Biochemist: A tryptophan stands out at this site, on a helix near an exposed strand edge. What are the proteins?

Structural biologist: The target is an SDR family oxidoreductase from Hyphomicrobiales, possibly just one domain, and the binder is a 90-residue minibinder. Every structure and binding change here comes from computation on predicted interfaces, with nothing measured.

Biochemist: The target sequence is: MKDPKAALENITRCSALELGKHNIRVNSVNPTVVMTPISSGHWSQPHVAEPFLKQMPLGRWATEDEVAGPIVFLLSDAASMITGIHPPIDGGYTCR

The starting binder is: PSFFYNFILLTSPMKLTGKDKKKIRKLVKEAIRKVLKSDEPVVSKFSKKSKKDPNKKLHPYIIAAPEKQIEELIKKYFITKEEFIKLVEQ

In silico complex, binder last:
Amino acid sequence: MKDPKAALENITRCSALELGKHNIRVNSVNPTVVMTPISSGHWSQPHVAEPFLKQMPLGRWATEDEVAGPIVFLLSDAASMITGIHPPIDGGYTCR
Amino acid sequence: PSFFYNFILLTSPMKLTGKDKKKIRKLVKEAIRKVLKSDEPVVSKFSKKSKKDPNKKLHPYIIAAPEKQIEELIKKYFITKEEFIKLVEQ
């Protein structure tokens, strides 16, 4: 696959269409780097992170809760009419 | 290490209590940590019996993977989607 985001979007949308008649909702989220309490690696290094964070409107990596919150919402009854979407959780990195 | 990750979320209608949501949040955080550490796909599911039919299991599925691997993983799981439908509807 040349474009993994397009593949994710296509599979999410097609699965939602097929599984909707079985009352199954299908969504996806596309986070960037997530900082964990024990994370200390490639992305925690300032020189590695800085070029990417400069392109990101919110300018920081997401926390675990900032990714988990949207996921729990999409899995809950509060999202009962939401299916087939694929929002990024990327601080605005891909909004251009 | 990957820059983007994908989380595919499948669920059927199920009333989730606040307690259930806390359990799912913990499962999601565990999946995040595993996929970041290993850079390999992780599948997580929350299981709860249906109130209408106690023998029917209803559960959200969470499939987490590095963006580069998502197409191969999706092909594997969606080739067997009939099995997913059977599990959710039984």
């Amino acid at each position: 696959m040349k474009d993994p985001k397009a593949a994710l979007e296509n599979i999410t949308r097609c699965s939602a269409l097929e599984l909707g008649k079985h009352n199954i909702r299908v969504n996806s989220v596309n986070p960037t780097v997530v900082m964990t309490p024990i994370s200390s690696g490639h992305w925690s290094q300032p020189h590695v992170a800085e070029p990417f964070l400069k392109q990101m409107p919110l300018g920081r990596w997401a926390t675990e809760d900032e990714v988990a919150g949207p996921i729990v919402f999409l899995l809950s009854d509060a999202a009962s009419m939401i299916t087939g979407i694929h929002p990024p959780i990327d601080g605005g990195y891909t909004c251009r | 290490p990957s820059f983007f990750y994908n989380f595919i979320l499948l669920t059927s209608p199920m009333k989730l209590t606040g307690k259930d949501k806390k359990k799912i949040r913990k499962l999601v955080k565990e999946a995040i940590r595993k996929v970041l550490k290993s850079d390999e796909p992780v599948v997580s599911k929350f299981s709860k019996k249906s109130k209408k039919d106690p023998n029917k299991k209803l559960h959200p599925y969470i499939i987490a993977a590095p963006e580069k691997q998502i197409e191969e993983l999706i092909k594997k799981y969606f080739i067997t989607k009939e099995e997913f439908i059977k599990l959710v509807e039984q």

Each design mutates the best binder so far, the parent. What does I85L do, in the binder's second helix?

Structural biologist: Predicted binding is unchanged. Isoleucine touches the target's L19 and H22, while leucine reaches only H22, with no evident cost.

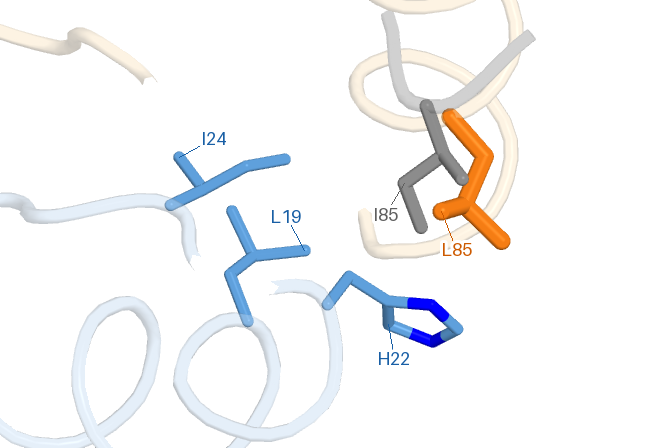
I85L near target L19, H22 and I24, with the old side chain gray, the new one orange and target residues blue. Throughout, dashed lines are the polar contacts of just the one model drawn; a bond that most other predictions lack is treated as absent in the text.

Biochemist: And L10E, in the binder's first strand?

Structural biologist: Predicted affinity is lower. Both side chains meet target V26, but a charge probably suits that nonpolar neighbor poorly. Binder E67 also loses its salt bridge to target K5.

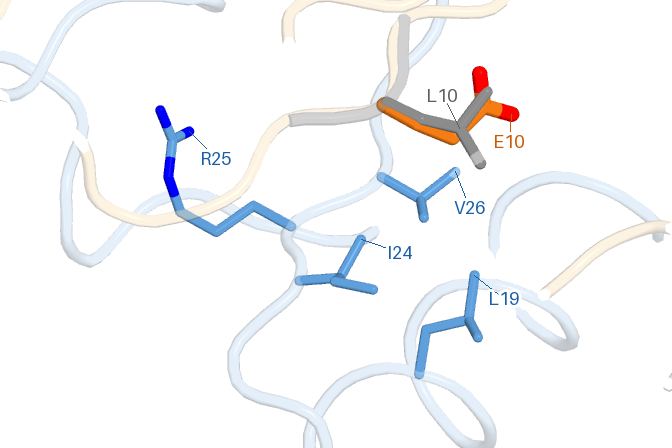
L10E near target L19, I24 and V26.

Biochemist: Next door, L9F?

Structural biologist: The modelled interaction holds steady. L9 makes a backbone hydrogen bond with target N27 and lies against I71 and L74. Phenylalanine keeps all that and adds the target's S28, V29 and L75, without benefit.

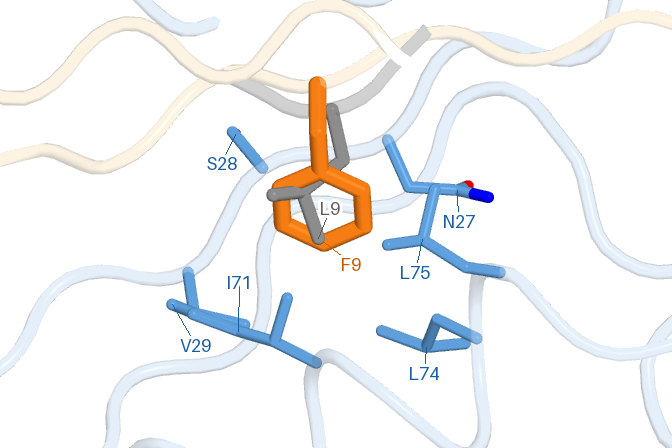
L9F among target N27, V29, I71, L74 and L75.

Biochemist: What about L9W?

Structural biologist: The modelled interaction gets weaker. Tryptophan touches only target S28, losing the N27 hydrogen bond and the I71 and L74 contacts. Its double ring seems too large to fit while the strands stay paired.

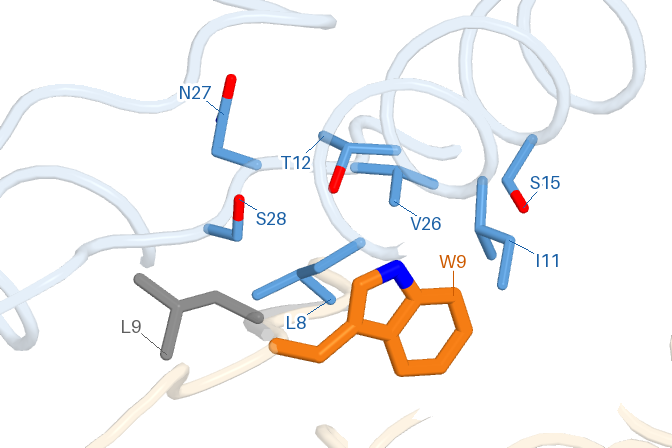
L9W with target V26, N27 and S28.

Biochemist: How does I70V fare, in the second helix?

Structural biologist: Predicted affinity stays level. The shorter valine only grazes target L8, so isoleucine's fuller contact appears dispensable.

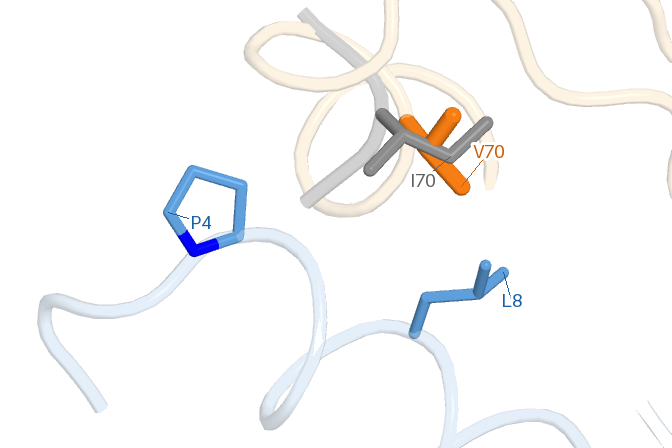
I70V near target P4 and L8.

Biochemist: Back on the first strand, I8T?

Structural biologist: Predicted binding is improved, making this the new parent. Isoleucine rests against target L8, whereas threonine brushes the target's V26, N27 and S28. Elsewhere, binder I24, E67 and E71 gain contacts with target V72, L8 and I11 respectively, though a backbone hydrogen bond to target V33 and the K5 salt bridge go. A smaller residue that still favors strands may let the binder settle differently.

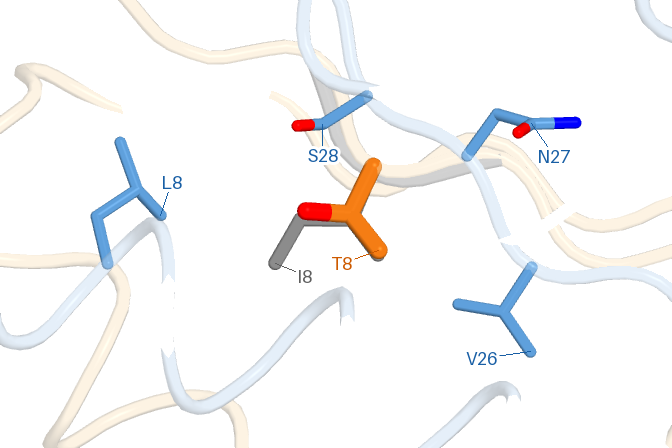
I8T with target L8, V26, N27 and S28.

Biochemist: What happens with R25K, in the binder's first helix?

Structural biologist: There is no real change in predicted binding. Lysine preserves arginine's salt bridge to target D65 and adds contact with A68. The parent keeps arginine.

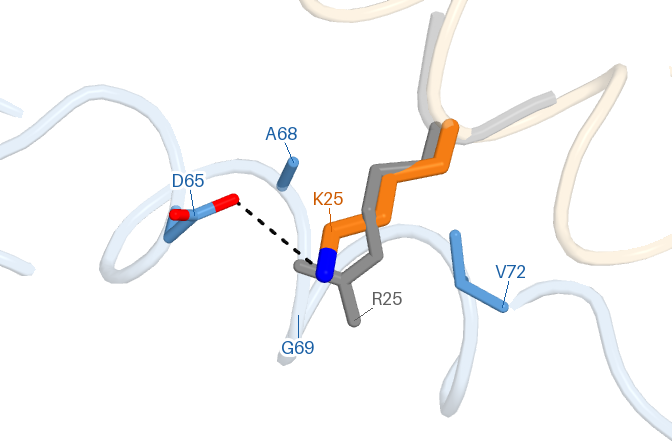
R25K near target D65, A68 and V72.

Biochemist: And Y5R/R25M?

Structural biologist: Predicted affinity is much lower. Arginine at strand position 5 retains the backbone hydrogen bond to target P31 but replaces an aromatic ring with a charge. Methionine trades the D65 salt bridge for the target's A68 and V72. Binder S2 and F4 also lose hold of target W43 and Y93, respectively. Neither mutation can be blamed individually.

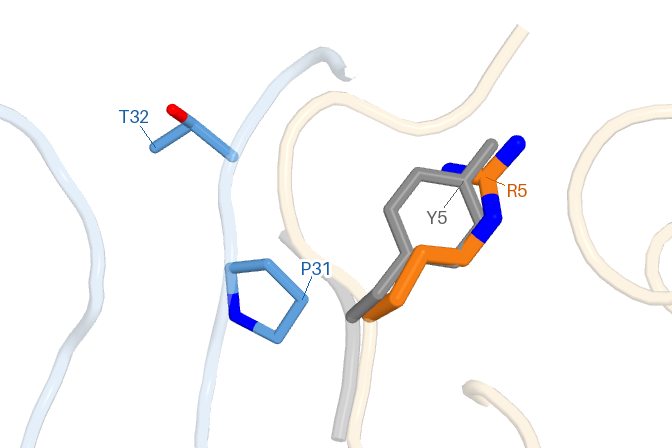
Y5R beside target P31 and T32.

Biochemist: What of K29R/I62K?

Structural biologist: Predicted binding is sharply reduced, and the complex is too uncertain to read new contacts from. In the parent, K29 forms a salt bridge with target D65, and I62, on the third strand, meets target L75. A charge beside that leucine is a plausible problem, but the two mutations aren't separated.

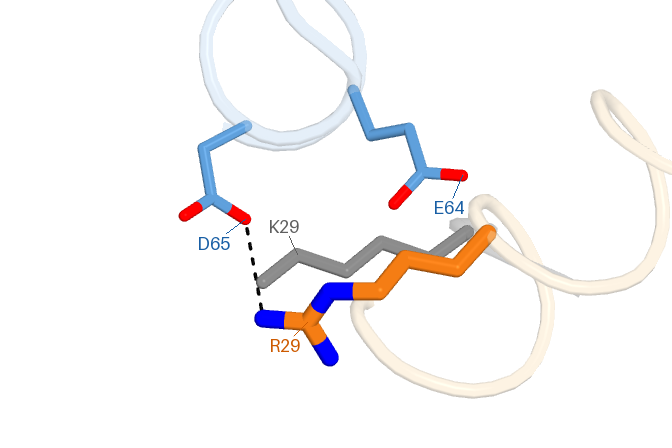
K29R with target E64 and D65.

Biochemist: Also on the third strand, P60I?

Structural biologist: The modelled interaction gets stronger, so P60I joins I8T in the parent. Both residues touch target L75, and the contacts that binder I24, E67 and E71 gained earlier disappear, so contacts don't explain it. Isoleucine may simply suit a strand better than proline.

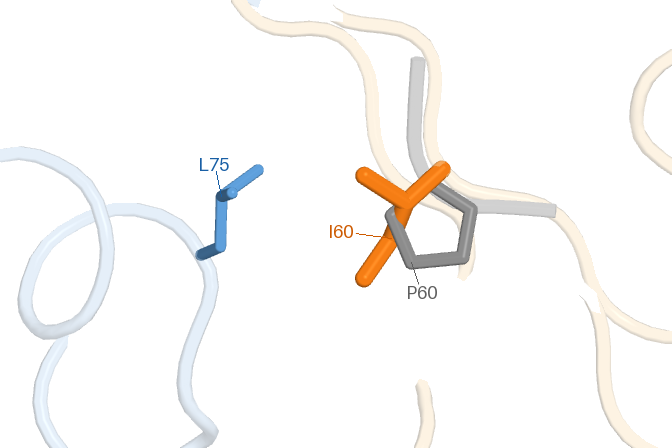
P60I beside target L75.

Biochemist: How about F3I/E89M, at opposite ends of the binder?

Structural biologist: Predicted affinity is about the same. F3 nestles among the target's T32, V33, W43, F52, W61 and Y93. Isoleucine gives up Y93 and the packing against V33, but makes a backbone hydrogen bond to V33. Methionine reaches target I24, where glutamate has no stable partner.

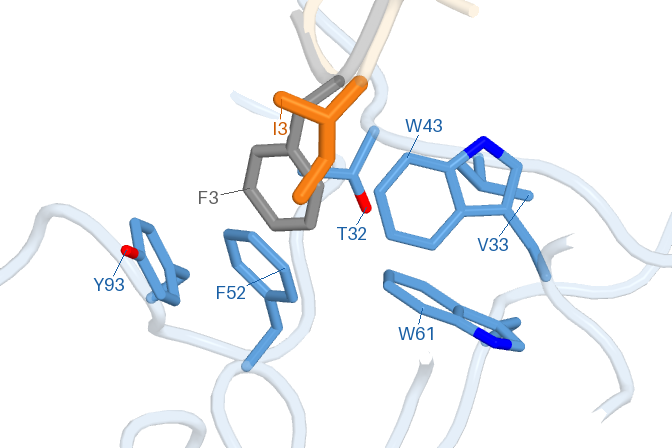
F3I, from F3I/E89M, among target V33, W43, F52, W61 and Y93.

Biochemist: And F3I alone?

Structural biologist: Again predicted binding is unchanged. Isoleucine also loses target W61 here, but keeps T32, W43 and F52 and makes the V33 hydrogen bond. This aromatic cluster apparently accepts an aliphatic partner.

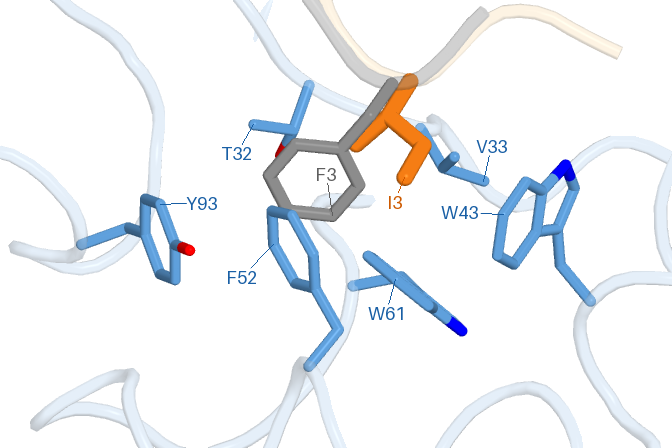
F3I alone among target T32, W43, F52 and W61.

Biochemist: What does F84I do, in the second helix?

Structural biologist: It leaves predicted affinity where it was. The contact moves from target I24 to L19, one nonpolar partner for another.

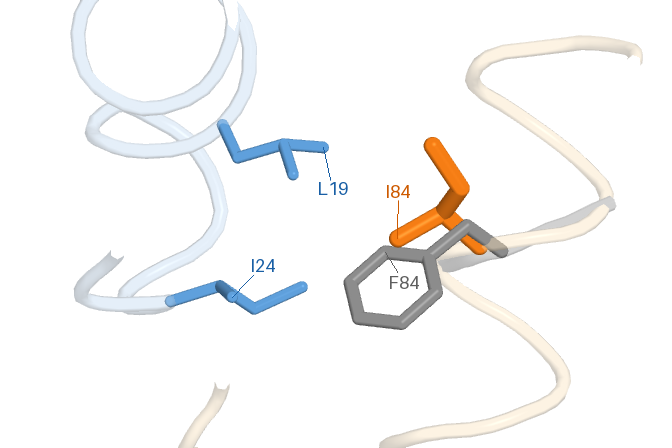
F84I near target L19 and I24.

Biochemist: And F84M?

Structural biologist: The modelled interaction is no stronger or weaker. Methionine leaves target I24 for S15 and L19, suggesting that this position tolerates varied hydrophobic shapes.

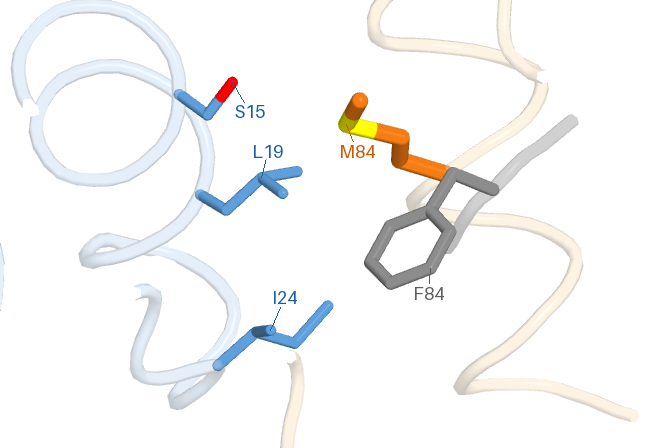
F84M near target S15, L19 and I24.

Biochemist: Earlier in that helix, E71S?

Structural biologist: Predicted binding doesn't shift. Neither this parent's glutamate nor the serine has a lasting contact with the target.

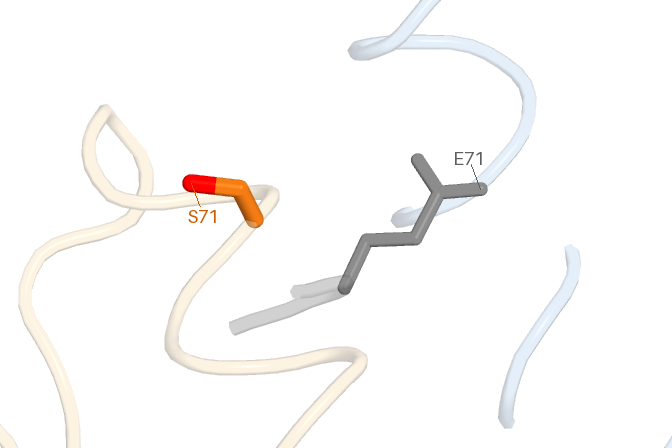
E71S, with the old binder overlaid on the new pose and no target residue close enough to draw.

Biochemist: At the N-terminus, P1L?

Structural biologist: Predicted affinity holds. Proline touches target H42, while leucine just skims W43, and binder S2 loses its hydrogen bond to W43. The tip seems to contribute little.

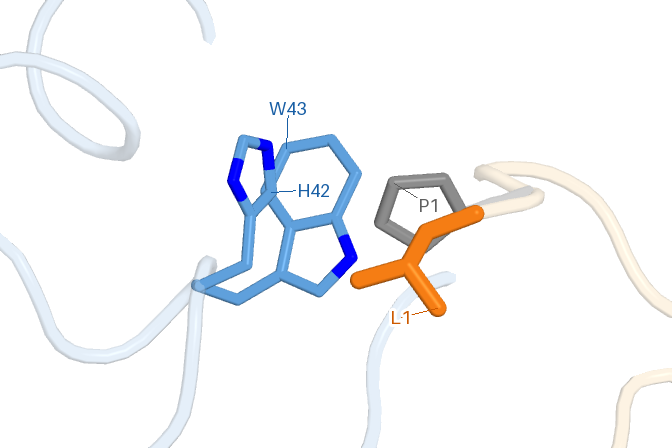
P1L near target H42 and W43.

Biochemist: What about Y5F/F84L?

Structural biologist: Predicted binding is essentially unchanged. Phenylalanine keeps tyrosine's packing and backbone hydrogen bond with target P31, adds T32 and loses a hydrogen bond to N30. Leucine shifts from target I24 to L19. The tyrosine hydroxyl looks optional.

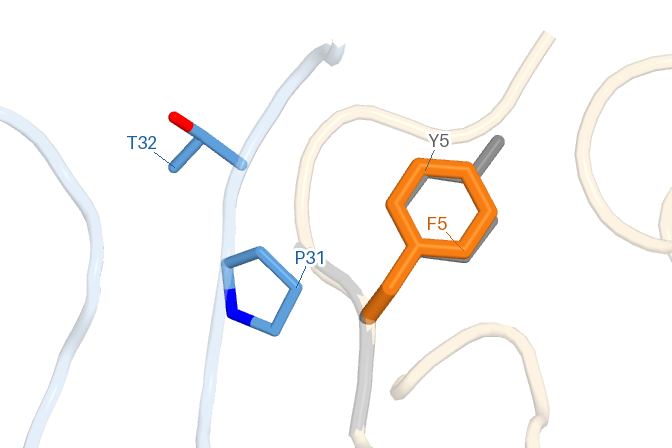
Y5F beside target P31 and T32.

Biochemist: And L9I/L10F?

Structural biologist: The modelled interaction stays about as strong. Isoleucine preserves leucine's contacts, including the hydrogen bond to target N27, and adds L75. Phenylalanine keeps target V26 and reaches L19. Both remain hydrophobic, which probably explains the tolerance.

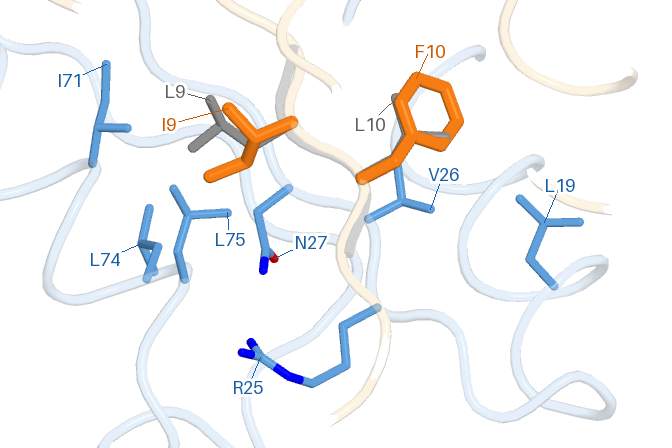
L9I/L10F with target L19, V26, N27, I71, L74 and L75.

Biochemist: What does R25K/L36E do, in the first helix?

Structural biologist: Predicted affinity is higher, and both mutations are kept. Lysine now lies against the target's A68 and V72 instead of bridging to D65, and glutamate meets target T36 where leucine met V34. Binder I24, L73 and Y77 gain contacts with target V72, L8 and I11, respectively. R25K alone was neutral in an earlier parent, which hints at L36E or the combination, but L36E is never seen alone.

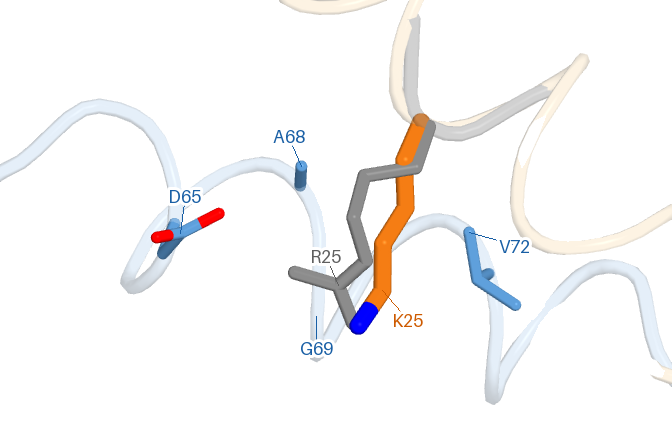
R25K, from R25K/L36E, near target D65, A68 and V72.

Biochemist: Which design is best overall?

Structural biologist: That one, I8T/R25K/L36E/P60I. Its predicted binding is greatly improved over the start, and its modelled interface is confident.

Its sequence is: PSFFYNFTLLTSPMKLTGKDKKKIKKLVKEAIRKVEKSDEPVVSKFSKKSKKDPNKKLHIYIIAAPEKQIEELIKKYFITKEEFIKLVEQ

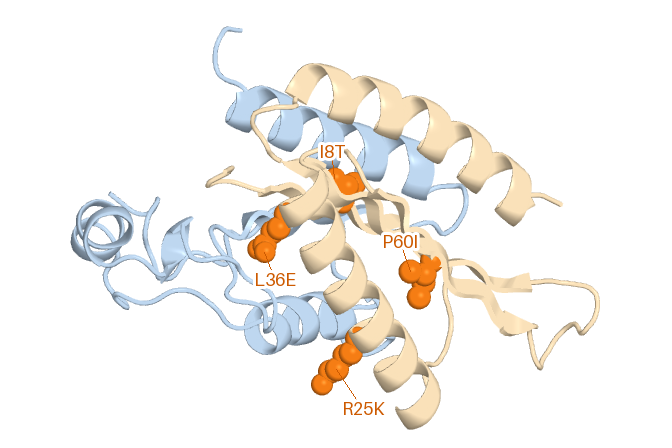
The final complex, with the target pale blue, the binder pale orange and the side chains that differ from the start as orange spheres.

Biochemist: So what does this target want from a binder?

Structural biologist: The predictions favor a strand paired with the target's edge, binder residues 5, 7, 9 and 11 hydrogen-bonding to the backbones of P31, V29, N27 and R25. Along it, they favor an aromatic at 5, threonine over isoleucine at 8, and hydrophobic residues at 9 and 10, with phenylalanine or isoleucine at 3 in the cluster around target W43.

Around that strand, the best model has isoleucines at 60 and 62 against target L75, lysine at 25 together with glutamate at 36, and binder K29 and R33 forming salt bridges with target D65 and E64. Binder positions 1, 70, 71, 84 and 85 tolerate the changes tried. The predictions argue against tryptophan at 9, glutamate at 10, and the pairs Y5R/R25M and K29R/I62K, each of which brings a charge next to nonpolar target surface.